User: The target is a VapC family toxin from a type II toxin-antitoxin system of Treponema sp., and the binder is a nanobody.

Target sequence: MNDIISNKTHRIALDTNFLVDLDITVSPRHEKVLSILNDLGKSKSEIFITEDALLEYIHVVTDAKRFPNPFSIKMALERIRYINNHPHFTILHSDQDDFEICMQWIQKYNLGRKRLTDTMMAATYFNNGITELWTANANDFEIFDCFDIKSTV

Starting design: EVQLVESGGGLVQPGGSLRLSCAASGFRFRPRYVIHWVRRAPGKGEELVARISLEDGDTYYADSVKGRFTISADISKNTAYLQMNSLRVEDTAVYYCARGRALKSKLRTSYHFNHWGQGTLVTVSS

A model of the two together, with the target as the first chain:
């Protein structure tokens, strides 16, 4: 059943690594994700990202073991405030129904401890009816069989 | 187990009235939920008939039913209703109750369903 009656606007979801690749300019995928974001802006797309993905973003971009010139916490938070104020970005808040789907998927697919955060993110997107997902880790999300996965690799 | 059970359908003459009920079980109505009534006429696709936000009571009605149908919800009874007045032959359909929630972006609010019932048949015929 099509649950969207009034919308013709393109709605998309981002995995954490999209934002990391966008903001860490030495990433091998930086130029590609920048180009993708520019294209999405031209199409007036609505861009969604979960709270869980934003927390993981902070964790990753501030890690000196990963990057020679990492963000400070202050810089990462300023970036999140920019996203929160941007008219085309919306931060999604997870709820109990999303958590129930996440737990069901963890059990159904026998997922380990390294898959918990991205499964919660995926469940939140799914339960909000957002199926177009941009990620560098397409294989991680194919298992759920409910996304139109767009690779940034 | 989340369930929505519709009732109140039946045969009615044009100009008549029916009240449909949607009883929820396995979950409680909460402000974050939106309740929809969707109908499927013979040989046609789905049409959103009405929607009510449990958070603020905001409603939507399809143009085809505006002024004739009223959606409501009673949180204490865990039940939503569709009052259908001035029924027409074109209102003949299976009516489904569905639960979802609003997806609020900075550009607009959109709605989706994540659970629905088995439906109740409404036949409007002389």
């Amino acid at each position: 059943m099509n649950d969207i009656i009034s919308n013709k606007t393109h709605r998309i979801a981002l995995d954490t690594n999209f934002l990391v690749d966008l903001d860490i300019t030495v990433s091998p995928r930086h130029e590609k994700v920048l180009s993708i974001l520019n294209d999405l802006g031209k199409s007036k797309s609505e861009i969604f990202i979960t709270e869980d993905a934003l927390l993981e973003y902070i964790h990753v971009v501030t890690d000196a073991k990963r990057f020679p010139n990492p963000f400070s916490i202050k810089m990462a938070l300023e970036r999140i405030r920019y996203i929160n104020n941007h008219p085309h970005f919306t931060i999604l808040h997870s709820d109990q129904d999303d958590f129930e789907i996440c737990m069901q998927w963890i059990q159904k697919y026998n997922l380990g401890r390294k898959r918990l955060t991205d499964t919660m993110m995926a469940a939140t997107y799914f339960n909000n009816g957002i199926t177009e997902l941009w990620t560098a880790n397409a294989n991680d999300f194919e298992i759920f069989d409910c996304f139109d996965i767009k690779s940034t690799v | 187990e989340v369930q929505l059970v519709e009732s109140g359908g039946g045969l009615v003459q044009p100009g008549g009235s029916l009240r449909l009920s949607c009883a929820a079980s396995g979950f409680r109505f909460r402000p974050r939920y939106v309740i929809h009534w969707v109908r499927r006429a013979p040989g046609k696709g789905e049409e959103l008939v009405a929607r009510i936000s449990l958070e603020d009571g905001d409603t939507y009605y399809a143009d085809s039913v505006k002024g004739r149908f009223t959606i409501s919800a009673d949180i204490s009874k865990n039940t939503a209703y569709l009052q259908m007045n001035s029924l027409r032959v074109e209102d003949t359909a299976v009516y489904y109750c569905a639960r979802g929630r609003a997806l609020k972006s900075k550009l607009r609010t959109s709605y989706h369903f994540n659970h629905w019932g088995q439906g109740t048949l409404v036949t409007v015929s002389s």

How does this design sit on the target?

Reply: Mostly through CDR3. With each chain numbered sequentially rather than by an antibody scheme, binder L103 rests against target F48, N128 and I130, binder K106 hydrogen-bonds to the target backbone around H86, and binder R108 pairs with target E46. Binder R32 in CDR1 joins R99 and R101 in reaching the target's acidic D95, D97 and D98. All structures and binding effects here are computed predictions, and none is measured.

User: Taking that as the parent sequence, what does the first trial, Y33I, do?

Reply: Y33I leaves predicted binding about the same. The CDR1 tyrosine packs against target D97 and hydrogen-bonds to it, whereas isoleucine makes no lasting contact. Binder R99 also loses its salt bridge to that aspartate, so the contacts don't explain the even result. The parent sequence stays.

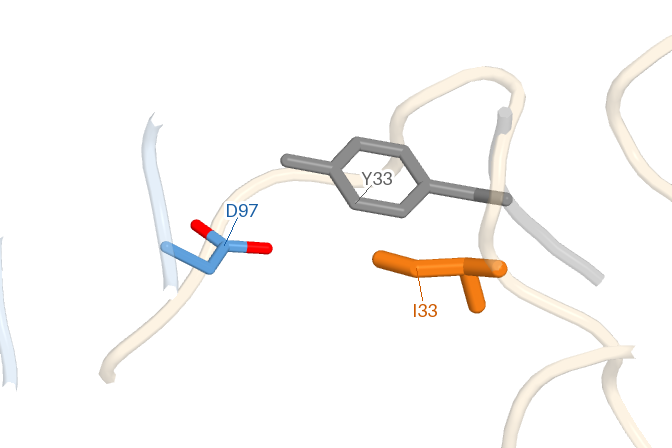
Y33I beside target D97, with the old side chain gray, the new one orange and target residues blue. Each close-up shows one of several predicted models, with close polar atoms joined by dashes; only those that persist from model to model count as bonds in the text.

User: What about N114T, in CDR3?

Reply: N114T makes no appreciable difference to predicted binding and is not kept. Asparagine only grazes target N127, and threonine only grazes target F126.

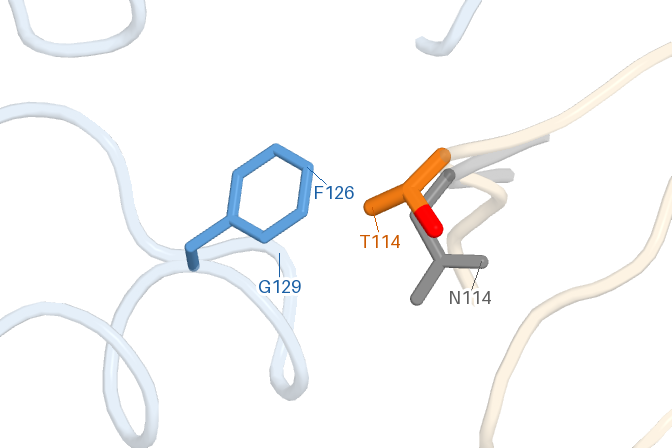
N114T with target F126 and G129, the old binder laid onto the new pose.

User: And N114Q?

Reply: N114Q is predicted to strengthen binding. Glutamine hydrogen-bonds to both the backbone and side chain of target N127, probably because its extra methylene brings the amide within reach. Elsewhere, binder V38 gains contact with target I4, while binder R99 loses its salt bridge to target D97. This variant becomes the parent sequence.

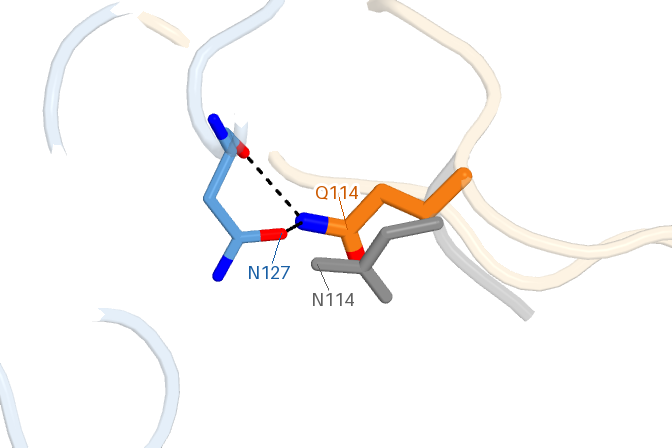
N114Q beside target N127.

User: What does Q114Y do at the same position?

Reply: Q114Y is predicted to weaken binding, so glutamine stays. Tyrosine trades the hydrogen bonds with target N127 for one with target D97. Binder R101 also lets go of target N128, and binder K106 loses its backbone bond to target T90. The bulky ring may suit this spot less than a flexible amide.

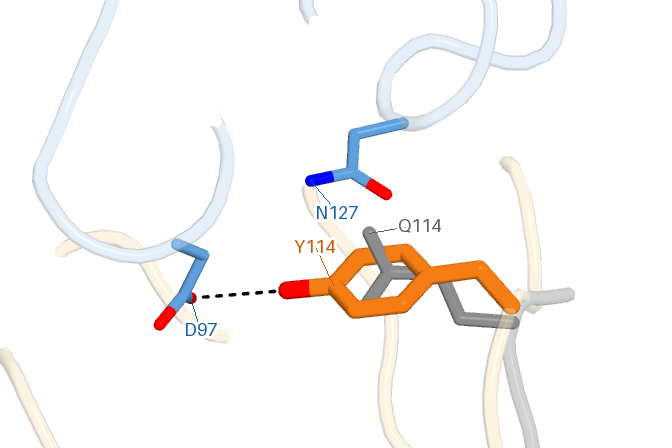
Q114Y with target D97 and N127.

User: How does R108G fare?

Reply: This CDR3 substitution is predicted to weaken binding and is dropped. Arginine lies against target T9 and forms a salt bridge with target E46, which glycine merely brushes. Binder K106 loses its backbone bond to target T90, and binder F113 leaves target I4. Losing the side chain and loosening the loop could both contribute.

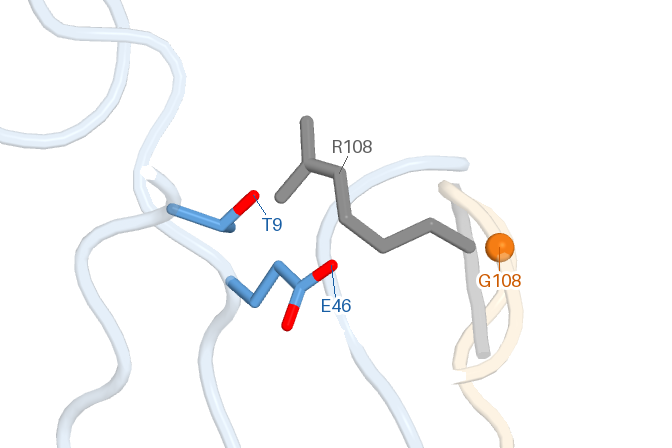
R108G with target T9 and E46.

User: What happens with L107M and F113I together?

Reply: The pair is predicted to strengthen binding, and both substitutions enter the parent sequence. Methionine keeps leucine's contacts with target E46 and H88 and adds K44, plausibly through its longer, flexible chain. Further along CDR3, isoleucine gives up phenylalanine's packing against target I4 and I5. Neither substitution is tested alone, so neither can take the credit.

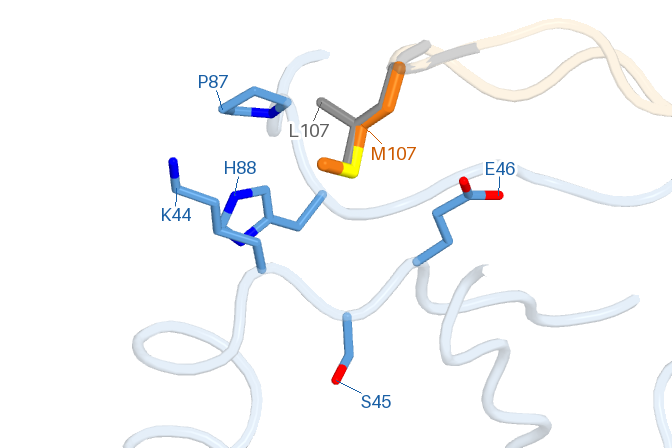
L107M among target K44, S45, E46, P87 and H88.

User: And K106R with Y111R?

Reply: Together they are predicted to weaken binding greatly, and neither is kept. The lysine hydrogen-bonds to the backbone of target I83, N84, H86 and F89, while binder Y111 has no stable contact in this parent sequence. The variant cannot be placed reliably on the target. Arginine's broad tip may fit poorly where lysine's compact ammonium group sits, but Y111R could also be responsible.

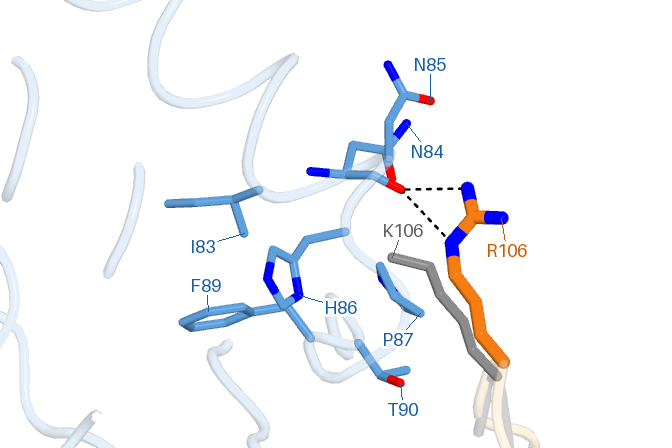
K106R with target I83, N84, N85, H86, P87, F89 and T90.

User: What about M107Y with R108Q?

Reply: That combination is predicted to weaken binding and is set aside. Tyrosine packs against target P87 and H88 and hydrogen-bonds to the latter, but lacks methionine's contacts with target K44 and E46. Glutamine retains arginine's hydrogen bond to target T9 without its packing there or against E46. Binder K106 also loses bonds to target I83 and T90. The two effects cannot be separated.

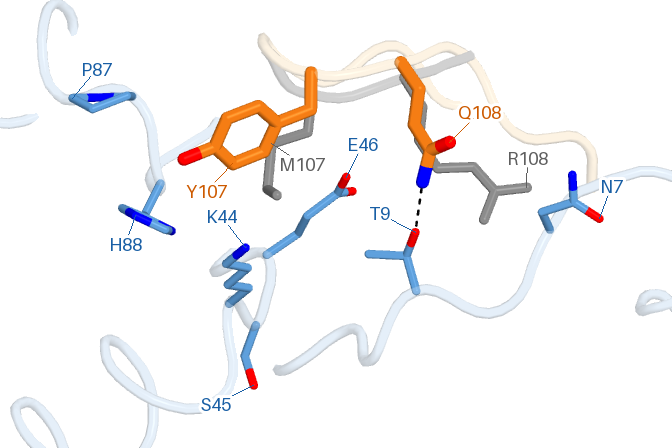
M107Y and R108Q with target N7, T9, K44, S45, E46, P87 and H88.

User: What does L103E do?

Reply: L103E is predicted to weaken binding sharply and is discarded. This CDR3 leucine nestles among target R11, F48, N128 and I130, and with glutamate no dependable pose emerges. Burying a charge against the nonpolar F48 and I130 probably costs more than the nearby arginine can repay.

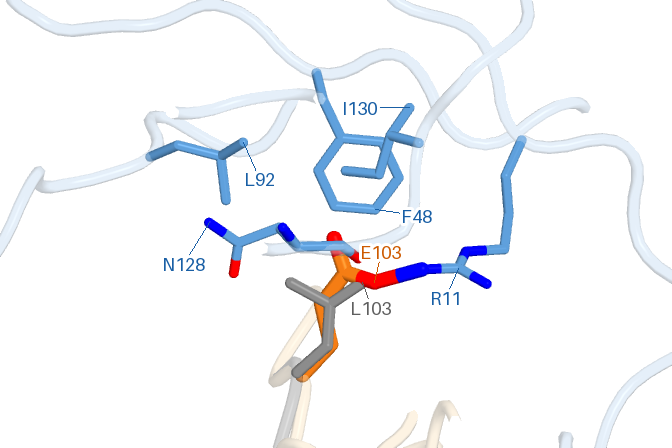
L103E among target R11, F48, L92, N128 and I130.

User: And G100A?

Reply: Predicted binding is essentially unchanged by G100A. Neither residue holds a contact with the target at this CDR3 position, and the parent sequence keeps glycine.

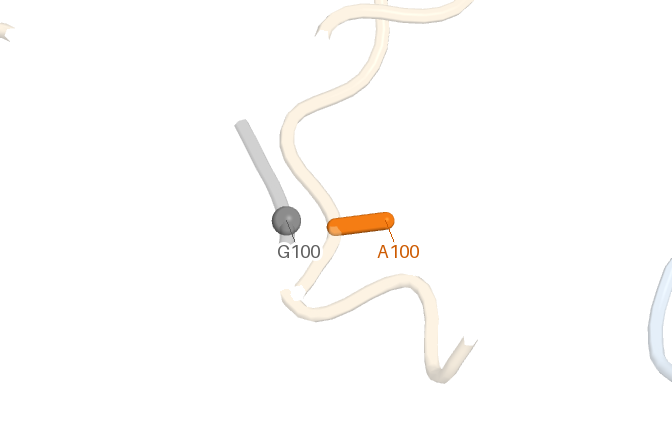
G100A, with no target residue near enough to draw.

User: How does the trial combining L103H and M107R go?

Reply: It is predicted to weaken binding severely, so the parent sequence stands. Leucine and methionine pack around target F48 and H88 respectively, whereas the variant has no trustworthy pose. More polar side chains may suit these surfaces poorly, though either substitution could be the cause.

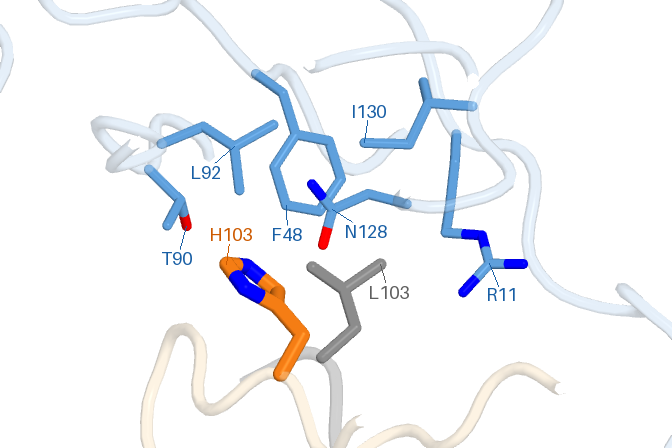
L103H with target R11, F48, T90, L92, N128 and I130, the variant laid onto the earlier design's pose.

User: What about L103V?

Reply: L103V is predicted to strengthen binding and joins the parent sequence. Valine loses leucine's contact with target I130 but still packs against R11, F48 and N128, and its backbone now hydrogen-bonds to target R11. The backbone of binder R108 does likewise, and binder R30 gains a salt bridge to target D97. A smaller side chain that is still nonpolar may let the loop settle closer.

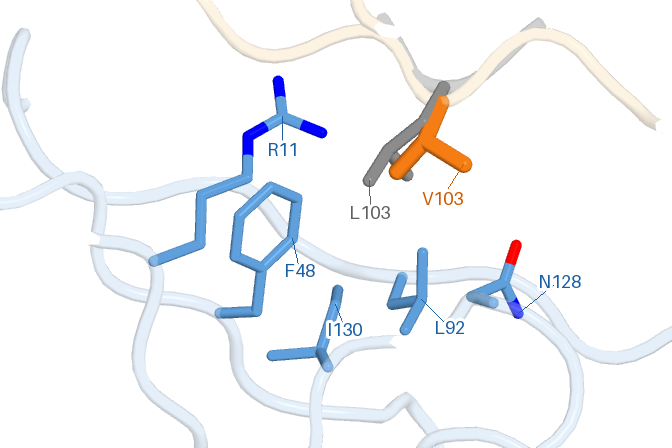
L103V among target R11, F48, L92, N128 and I130.

User: And V103D?

Reply: V103D is predicted to weaken binding greatly, and valine is retained. Its packing around target F48 gives way to a complex with no reliable pose. Aspartate is close to valine in size, so, as with glutamate, charge is the likely problem.

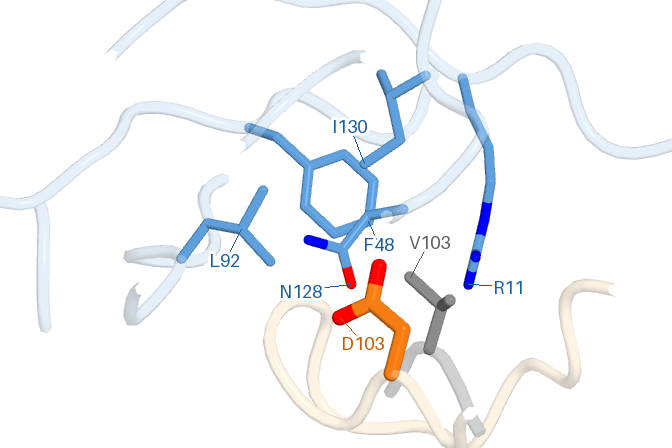
V103D with target R11, F48, L92, N128 and I130, the variant laid onto the earlier design's pose.

User: What does Y111A do?

Reply: Y111A is predicted to weaken binding by a wide margin and is not adopted. In the current parent sequence, this CDR3 tyrosine lies against target I5 and its backbone hydrogen-bonds to target S6. Alanine holds neither contact, and binder Y33 stops packing against target D97. The ring may help secure the target's N-terminal segment.

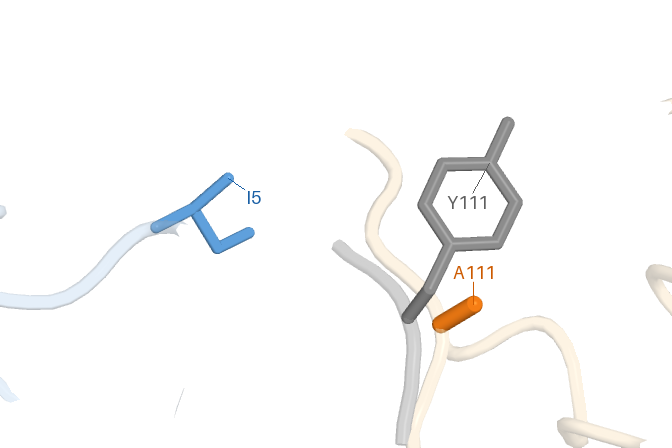
Y111A beside target I5.

User: How about K106W?

Reply: K106W is predicted to weaken binding, so lysine remains. Tryptophan rests against target P87 and H88 but makes none of lysine's hydrogen bonds. Binder R30, L48 and S105 also lose contacts with target D97, I5 and F48, respectively. Aromatic bulk apparently cannot replace a charged donor among backbone carbonyls.

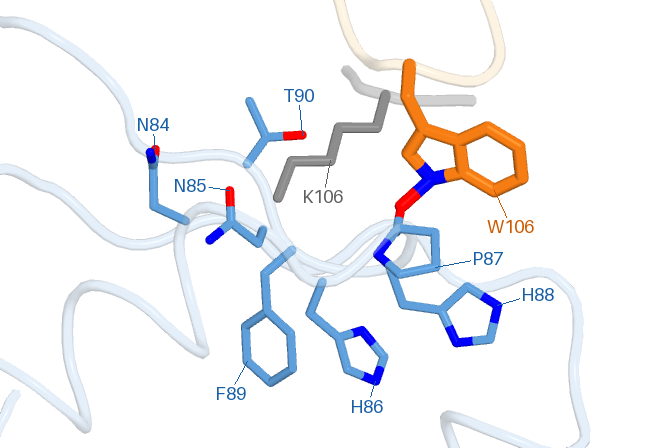
K106W with target N84, N85, H86, P87, H88, F89 and T90.

User: And S105E, next door?

Reply: S105E is predicted to weaken binding sharply and is left out. Serine hydrogen-bonds to target E46, whereas glutamate puts a like charge beside it. Glutamate still touches target F48 and gains a salt bridge to target R11, and binder W116 reaches target I4. However, binder R30 loses its salt bridge, and binder V103 and K106 lose their backbone bonds to target R11 and T90. Repulsion and crowding probably outweigh the gains.

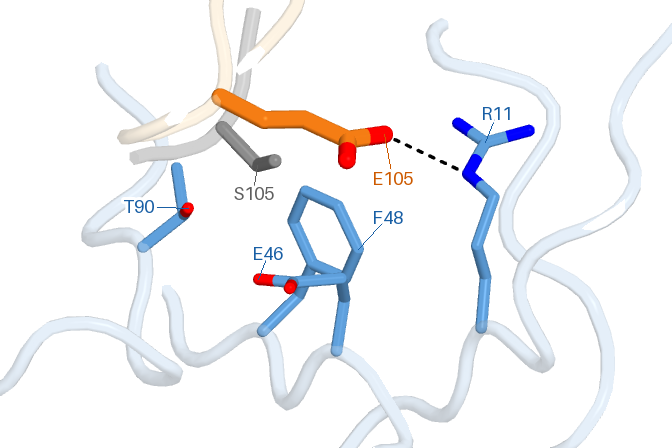
S105E with target R11, E46, F48 and T90.

User: What happens with R108Q and Y111R?

Reply: These substitutions are predicted to weaken binding greatly, and neither is carried forward. Glutamine hydrogen-bonds to target N7, T9 and E46, but lacks arginine's salt bridge to E46 and backbone bond to R11. Binder R111 loses tyrosine's hold on target I5 and S6. Binder V103 also loses its bond to target R11, and binder S105 its packing against target E46. Neither substitution is isolated, so their shares are unknown.

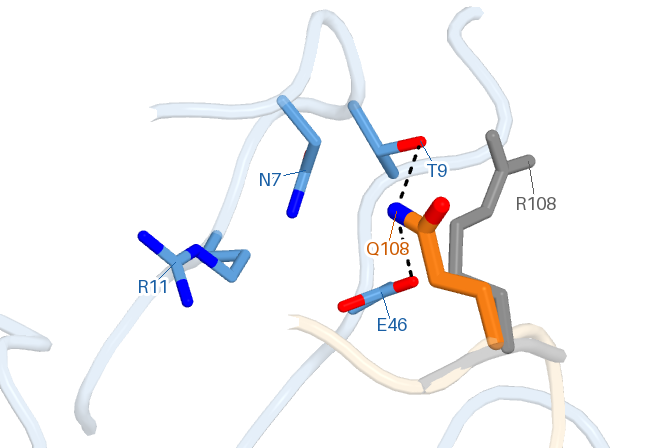
R108Q with target N7, T9, R11 and E46.

User: Which design is best overall?

Reply: The one carrying L103V, L107M, F113I and N114Q. It is predicted to bind far better than the start, with moderate confidence in the modelled interface.

Final design: EVQLVESGGGLVQPGGSLRLSCAASGFRFRPRYVIHWVRRAPGKGEELVARISLEDGDTYYADSVKGRFTISADISKNTAYLQMNSLRVEDTAVYYCARGRAVKSKMRTSYHIQHWGQGTLVTVSS

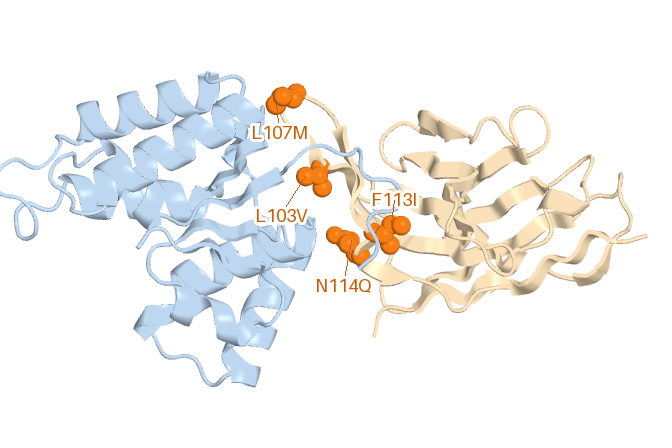
The final complex, with the target pale blue, the binder pale orange and side chains that differ from the start as orange spheres.

User: What does this target want from a binder?

Reply: The predictions favor an interface carried by CDR3. On the binder, they point to a small nonpolar residue at 103 against target F48, a small hydrogen-bonding one at 105 beside target E46, and lysine at 106 for the target backbone around H86. They also favor arginine at 108 for target E46, tyrosine at 111 over target I5, and glutamine at 114 to reach target N127. Methionine at 107 and isoleucine at 113 are supported only as a pair. Binder R30, R32 and R101 complement the target's acidic patch, though no trial changes them.

The predictions disfavor negative charge at 103 or 105, large aromatic rings at 106 or 114, and stripping away the side chain at 108 or 111.